Student: The starting design is a 73-residue minibinder against Proteic killer suppression protein.

Target: MEIVFKNQELEDIFRTGKETGKPRYGQVIVKAFVKTVIILKRAPNTMLLTKLRSLHFEALKHDLKGYHSVRVNDQYRLVFKVVKKGLKVRIMVETIEIYSLEDYH

Starting design: NISRIRRRLRRELRRVFGRDSRTVRRFLRSIFRDVLGIDASRVVAEIVYYLGDDEEELGEFVALLIEGHLERQ

Structure prediction before any mutation:
Amino acid sequence: MEIVFKNQELEDIFRTGKETGKPRYGQVIVKAFVKTVIILKRAPNTMLLTKLRSLHFEALKHDLKGYHSVRVNDQYRLVFKVVKKGLKVRIMVETIEIYSLEDYH
Amino acid sequence: NISRIRRRLRRELRRVFGRDSRTVRRFLRSIFRDVLGIDASRVVAEIVYYLGDDEEELGEFVALLIEGHLERQ
Repeated sequence: MEIVFKNQELEDIFRTGKETGKPRYGQVIVKAFVKTVIILKRAPNTMLLTKLRSLHFEALKHDLKGYHSVRVNDQYRLVFKVVKKGLKVRIMVETIEIYSLEDYH
Repeated sequence: NISRIRRRLRRELRRVFGRDSRTVRRFLRSIFRDVLGIDASRVVAEIVYYLGDDEEELGEFVALLIEGHLERQ
């Protein structure tokens, strides 16, 4: 799927594999985040995400209604939107818009 | 038959996992070529680099990718 970052910090981390400045997440979380984004990038559609049970792909509720998440590890979730665009009749392309990496204890 | 492909992938990946990443990549490239008739060198290299620490996760993801390609045919 196409990946679009709505979060500059996360885009920079994905491109470089490193945090800039004072660490917020740490190296273990950063590595897991990059891996998770690669899975989303290489997945052809969100149906594959539902089949990867370890991701815990789910729709969010309340103030994040319209967003989805996957687990990055035991402590963090990646929050994103799935945007579906019709290129032609009966052809849908899914884009992942990445918004945040959040601690979910 | 997708079930046969999944069993071959799991069996063979278990045999080569833990050696070196070049051997794992060569095996996975051969699976994509044999099953799908495609050269997946770039995709395989990226997947192994980021998921290569976990045999089960790597195998499951590759199997799902192959299944998805076959369903589109």

How does it sit?

Tutor: Every pose and outcome here is a computed prediction, not a laboratory measurement. From binder helix 3, V43 rests on target R42, Y50 on V34 and I38, and L51 on K35 and I39. Binder E46 touches target I38 and forms salt bridges with K41 and R42.

From helix 4, F61 nestles among target I39, R42, L48 and L52, while binder E60, L64 and L65 together cover target L48, K51 and L52. Binder E57 and E67 pair with target K35 and K51, respectively.

Student: If we introduce L65I as the first step, should we expect the binder to improve?

Tutor: No, expect a decline. Leucine lies against target L48, whereas isoleucine only grazes R42, P44 and L48. Branching nearer the backbone probably fits this surface less well.

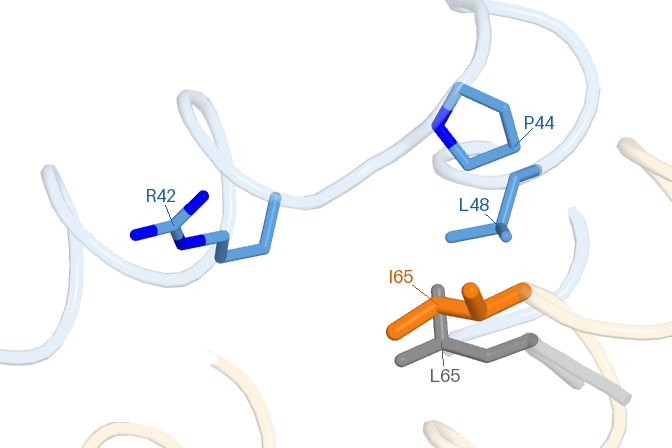
L65I beside target R42, P44 and L48, with the old side chain gray, the new one orange and target residues blue. Only one of the repeated predictions is pictured each time, with dashes for its possible hydrogen bonds; some don't hold up in repeat predictions, and the text doesn't count them.

Student: Does the E57S variant bind more tightly than the start?

Tutor: No, predicted binding is far weaker. Serine is too short and lacks the charge to keep the salt bridge with target K35, which may be why no reliable pose emerges.

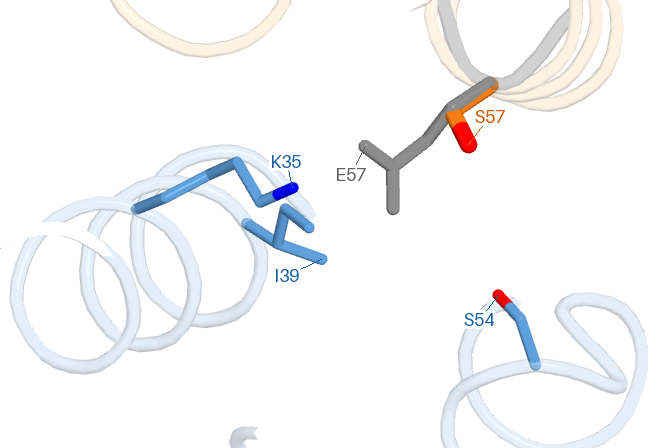
E57S laid onto the earlier pose, with target K35, I39 and S54.

Student: Is the A63S variant a tighter or a looser binder?

Tutor: Tighter, by prediction, so it becomes the best design so far. Neither residue at this helix 4 position keeps in contact with the target. Binder R42 now sits near target R42, but two neighboring positive charges hardly explain a gain.

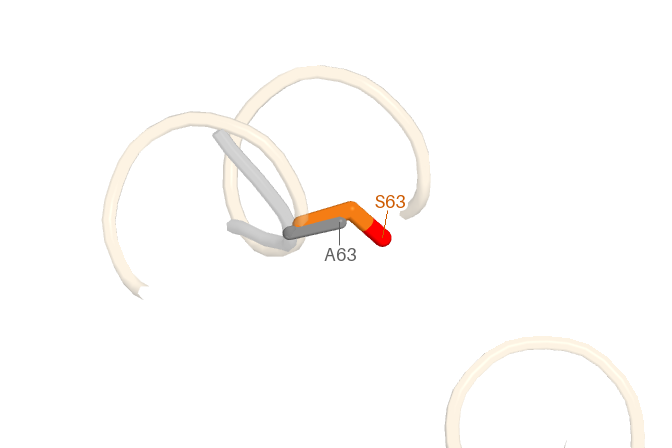
A63S, with no target residue close enough to draw.

Student: True or false: adding I38V/E60D/E71L changes binding very little.

Tutor: False; predicted binding deteriorates. Binder loop position 38 has no lasting target contact either way. On helix 4, the shorter D60 only brushes target L52, and L71 loses a salt bridge that E71 makes with target K51. Either loss could matter, even though the two R42 side chains move apart.

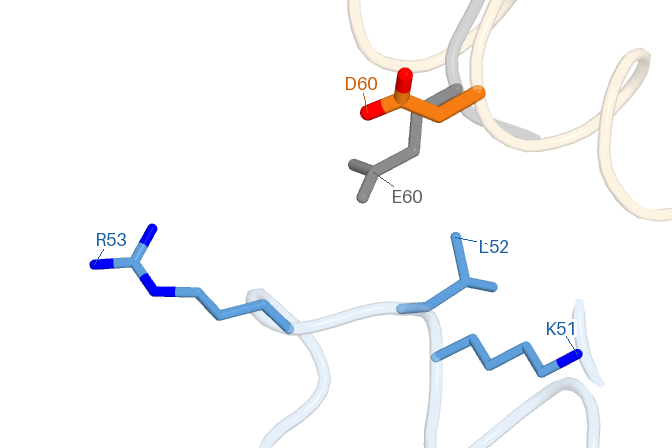
E60D with target K51, L52 and R53.

Student: Would R72Y make this binder worse or better?

Tutor: Much worse, in the prediction. R72, near the end of helix 4, leans on target P44, while the tyrosine variant cannot be placed reliably. That contact alone does not explain so large a drop.

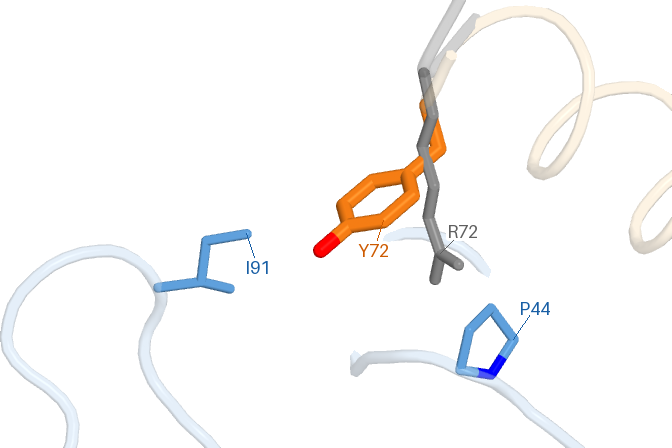
R72Y laid onto the earlier pose, with target P44 and I91.

Student: Tell me if E60D alone compromises binding.

Tutor: Yes, modelled binding is compromised. Glutamate reaches target L52, but aspartate holds no steady contact. Their charge is the same, so side-chain length seems to matter.

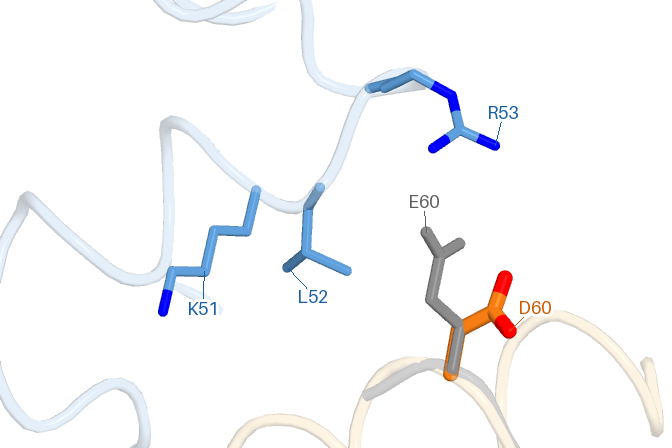
E60D beside target K51, L52 and R53.

Student: Should we expect an improvement from F61I?

Tutor: No, expect a steep decline, with no convincing pose. The smaller, branched isoleucine probably cannot fill the space the flat ring occupies among target I39, R42, L48 and L52.

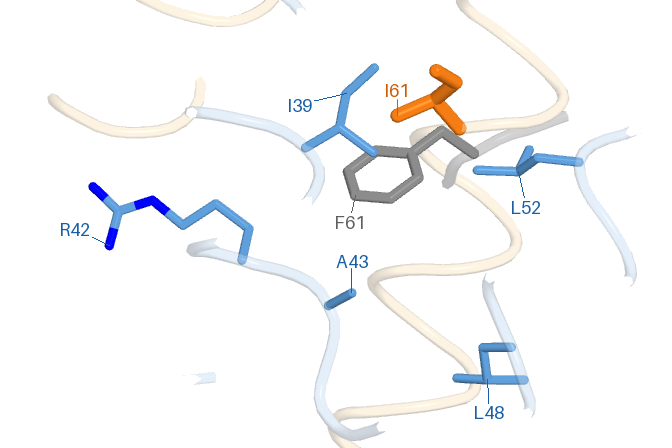
F61I with target I39, R42, A43, L48 and L52.

Student: Does E46L bind more tightly than the best design so far?

Tutor: No, computed binding is far weaker and the pose is uncertain. Leucine might still cover target I38, but it cannot replace the salt bridges to K41 and R42, which suggests the negative charge matters.

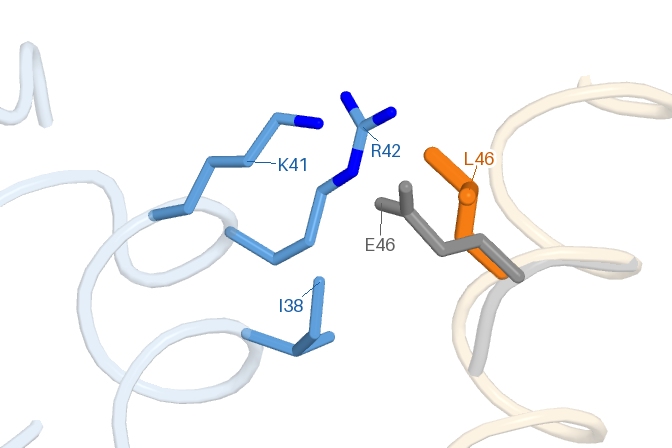
E46L laid onto the earlier pose, with target I38, K41 and R42.

Student: Is the F61W variant tighter or looser?

Tutor: It is predicted to be much looser, without a dependable pose. Tryptophan is aromatic too, but its double ring may be too bulky for the hollow that phenylalanine fills.

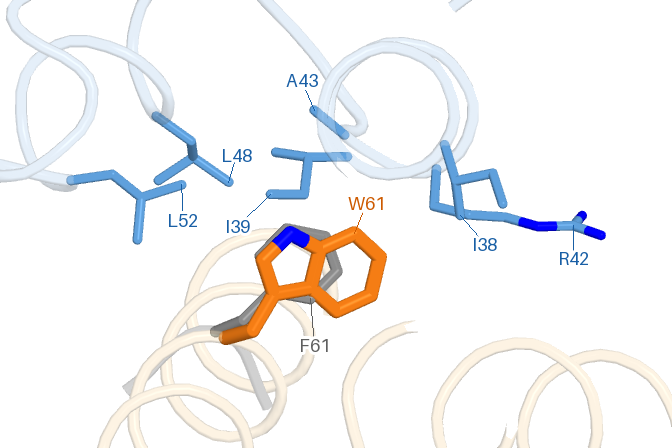
F61W with target I38, I39, R42, A43, L48 and L52.

Student: True or false: S21R/E60D/L64V makes little difference.

Tutor: False; predicted binding improves, and all three mutations carry forward with A63S. Position 21, in helix 2, has no steady target contact before or after, and D60 only skims target L52. V64 keeps leucine's contacts with target L48 and L52, trading K51 for P44.

Elsewhere, binder Y50 gains target K35, binder E67 gains target L48, and binder F61 trades target L48 for A43. Binder V43 leaves target R42, and binder E46 loses its bridge to target K41. Since E60D alone hurts, the benefit presumably involves S21R, L64V or both, but this step cannot separate them.

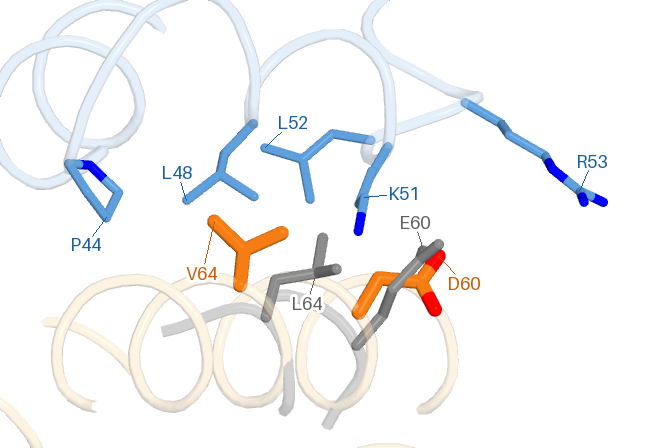
L64V and E60D with target P44, L48, K51, L52 and R53.

Student: Hypothetically, would D60W make that design worse or better?

Tutor: Far worse, by prediction. Aspartate scarcely reaches target L52, and with tryptophan no trustworthy pose appears. The ring may crowd this edge, or the acid may be missed near a positive surface.

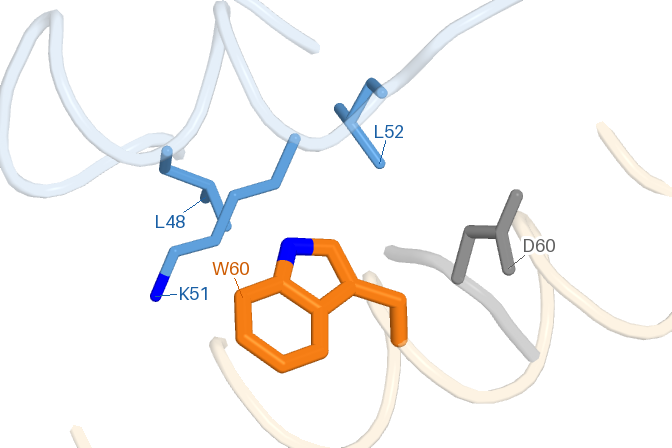
D60W with target L48, K51 and L52.

Student: Tell me if I31F compromises binding.

Tutor: It doesn't; it strengthens predicted binding and joins the best design so far. Neither side chain at this helix 2 position steadily touches the target, though binder V43 regains target R42. The ring might adjust the binder's internal packing.

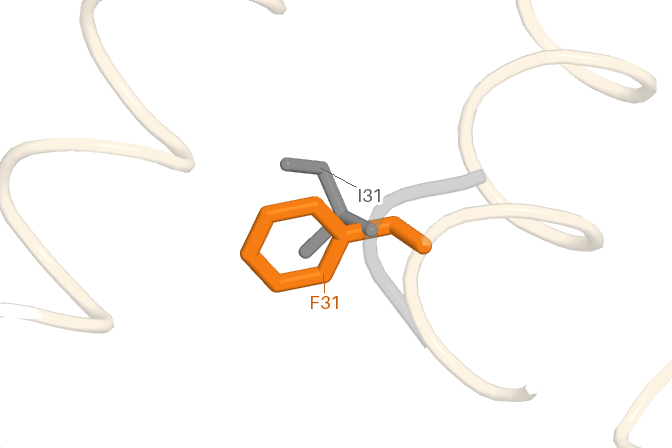
I31F, with no target residue near enough to show.

Student: If we introduce E46K, should the binder improve?

Tutor: No, expect a large decline. Lysine still touches target I38, but the salt bridge with target R42 gives way to adjacent positive charges, which likely repel. Binder V43, F61 and E67 also lose packing, and new contacts from binder E57 to target S54 and binder L65 to target R42 do not compensate.

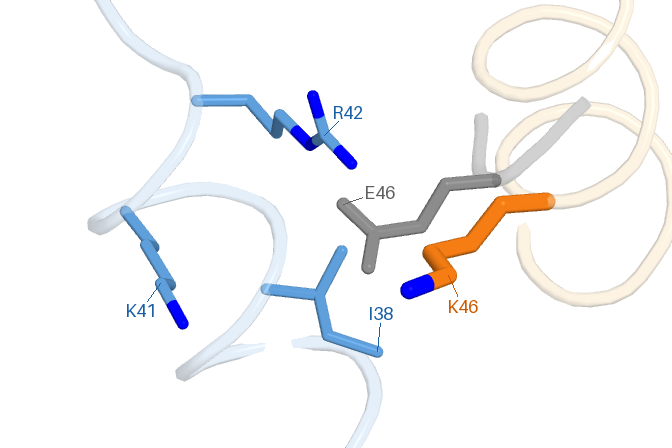
E46K with target I38, K41 and R42.

Student: Does L28I/R42E/Y50F bind more tightly than the best design so far?

Tutor: No, predicted binding is essentially unchanged, so these mutations are not kept. Position 28 in helix 2 stays off the interface, and R42E removes the like-charge pairing with target R42. F50 covers target V34, K35 and I38 as tyrosine does. The hydroxyl looks dispensable, although opposing effects could be cancelling.

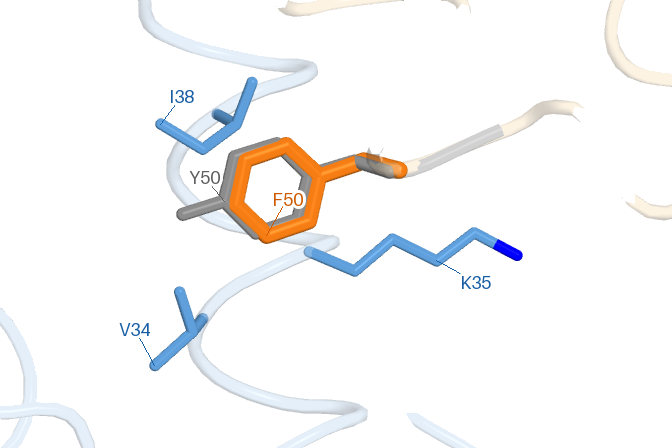
Y50F with target V34, K35 and I38.

Student: Is L51D a tighter or a looser binder?

Tutor: Far looser, as modelled, with no reliable placement. Leucine lies against target K35 and I39. Aspartate offers little nonpolar surface, and burying its charge there is probably costly, even beside a lysine.

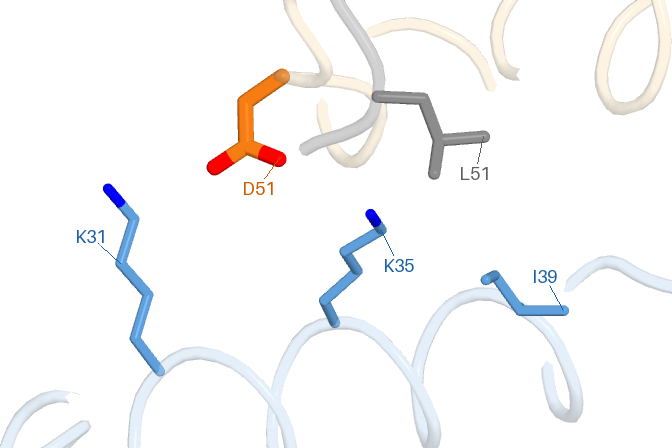
L51D laid onto the earlier pose, with target K31, K35 and I39.

Student: True or false: E57W changes binding very little.

Tutor: False; computed binding deteriorates. Tryptophan spreads over target I39, L52, S54 and L55 but gives up the salt bridge with K35. That packing may partly offset the loss in a way serine cannot.

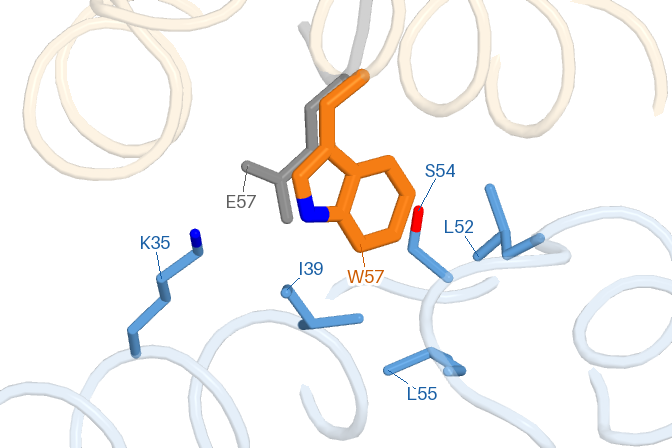
E57W with target K35, I39, L52, S54 and L55.

Student: Would Y50F/F61Y/R72N make the binder worse or better?

Tutor: Expect it to be much worse. F50 keeps tyrosine's contacts. Y61 still lies against target I39, R42 and L52, and now hydrogen bonds to the backbone of I39 and A43. N72 loses arginine's faint touch on target P44. Binder L51 also leaves target I39, while binder E57 gains a hydrogen bond to target S54. A hydroxyl in a largely nonpolar hollow is a plausible culprit, but no mutation is isolated here.

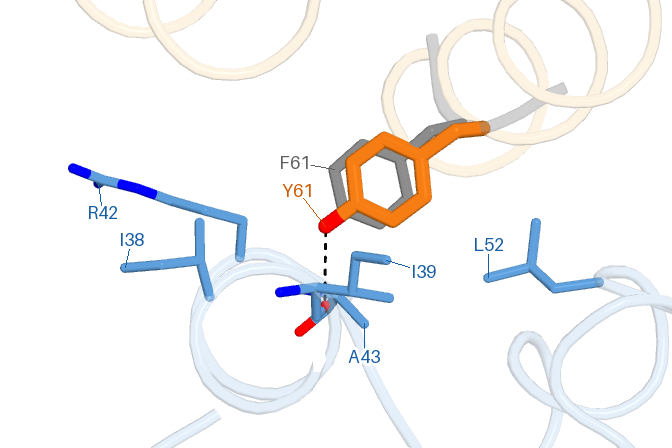
F61Y with target I38, I39, R42, A43 and L52.

Student: Tell me if E46Y/D60I/E71Y compromises binding.

Tutor: Yes, predicted binding suffers badly, and no credible pose remains. Beforehand, D60 only brushes target L52 and E71 grazes target N45 and L48, whereas E46 touches target I38 and pairs with target R42. Losing that salt bridge fits the other E46 results, though removing any of the three acids could contribute.

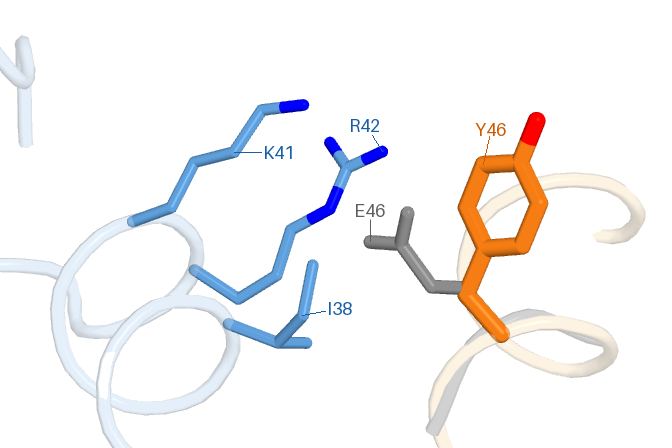
E46Y laid onto the earlier pose, with target I38, K41 and R42.

Student: Which design ranks best overall?

Tutor: The one carrying S21R/I31F/E60D/A63S/L64V. It has a confident pose and is predicted to bind far better than the start.

Final design: NISRIRRRLRRELRRVFGRDRRTVRRFLRSFFRDVLGIDASRVVAEIVYYLGDDEEELGDFVSVLIEGHLERQ

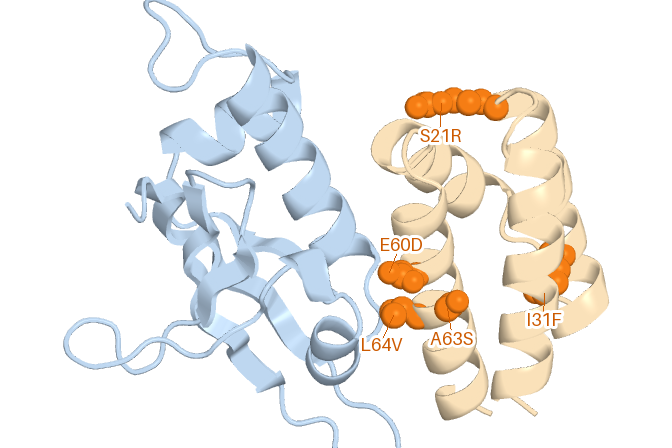
The final complex, with the target pale blue, the binder pale orange and side chains that differ from the start as orange spheres.

Student: So what does this target want from a binder?

Tutor: The predictions favor a snug nonpolar center bordered by acids. On the binder, that means phenylalanine at 61 among target I39, R42, A43 and L52, leucine at 51 against target K35 and I39, and an aromatic ring at 50 over target V34, K35 and I38. Glutamates at 46, 57 and 67 meet target R42, K35 and K51, though position 67 is never varied.

Near target P44, they favor keeping binder L65 and R72, and they accommodate V64. Binder S63 and F31 help without steady target contact. At binder position 60, glutamate beats aspartate in isolation, although the best design carries aspartate.

They disfavor removing the acids at 46 or 57, putting aspartate at 51 or tryptophan at 60, and replacing F61 with something smaller, bulkier or, less certainly, more polar.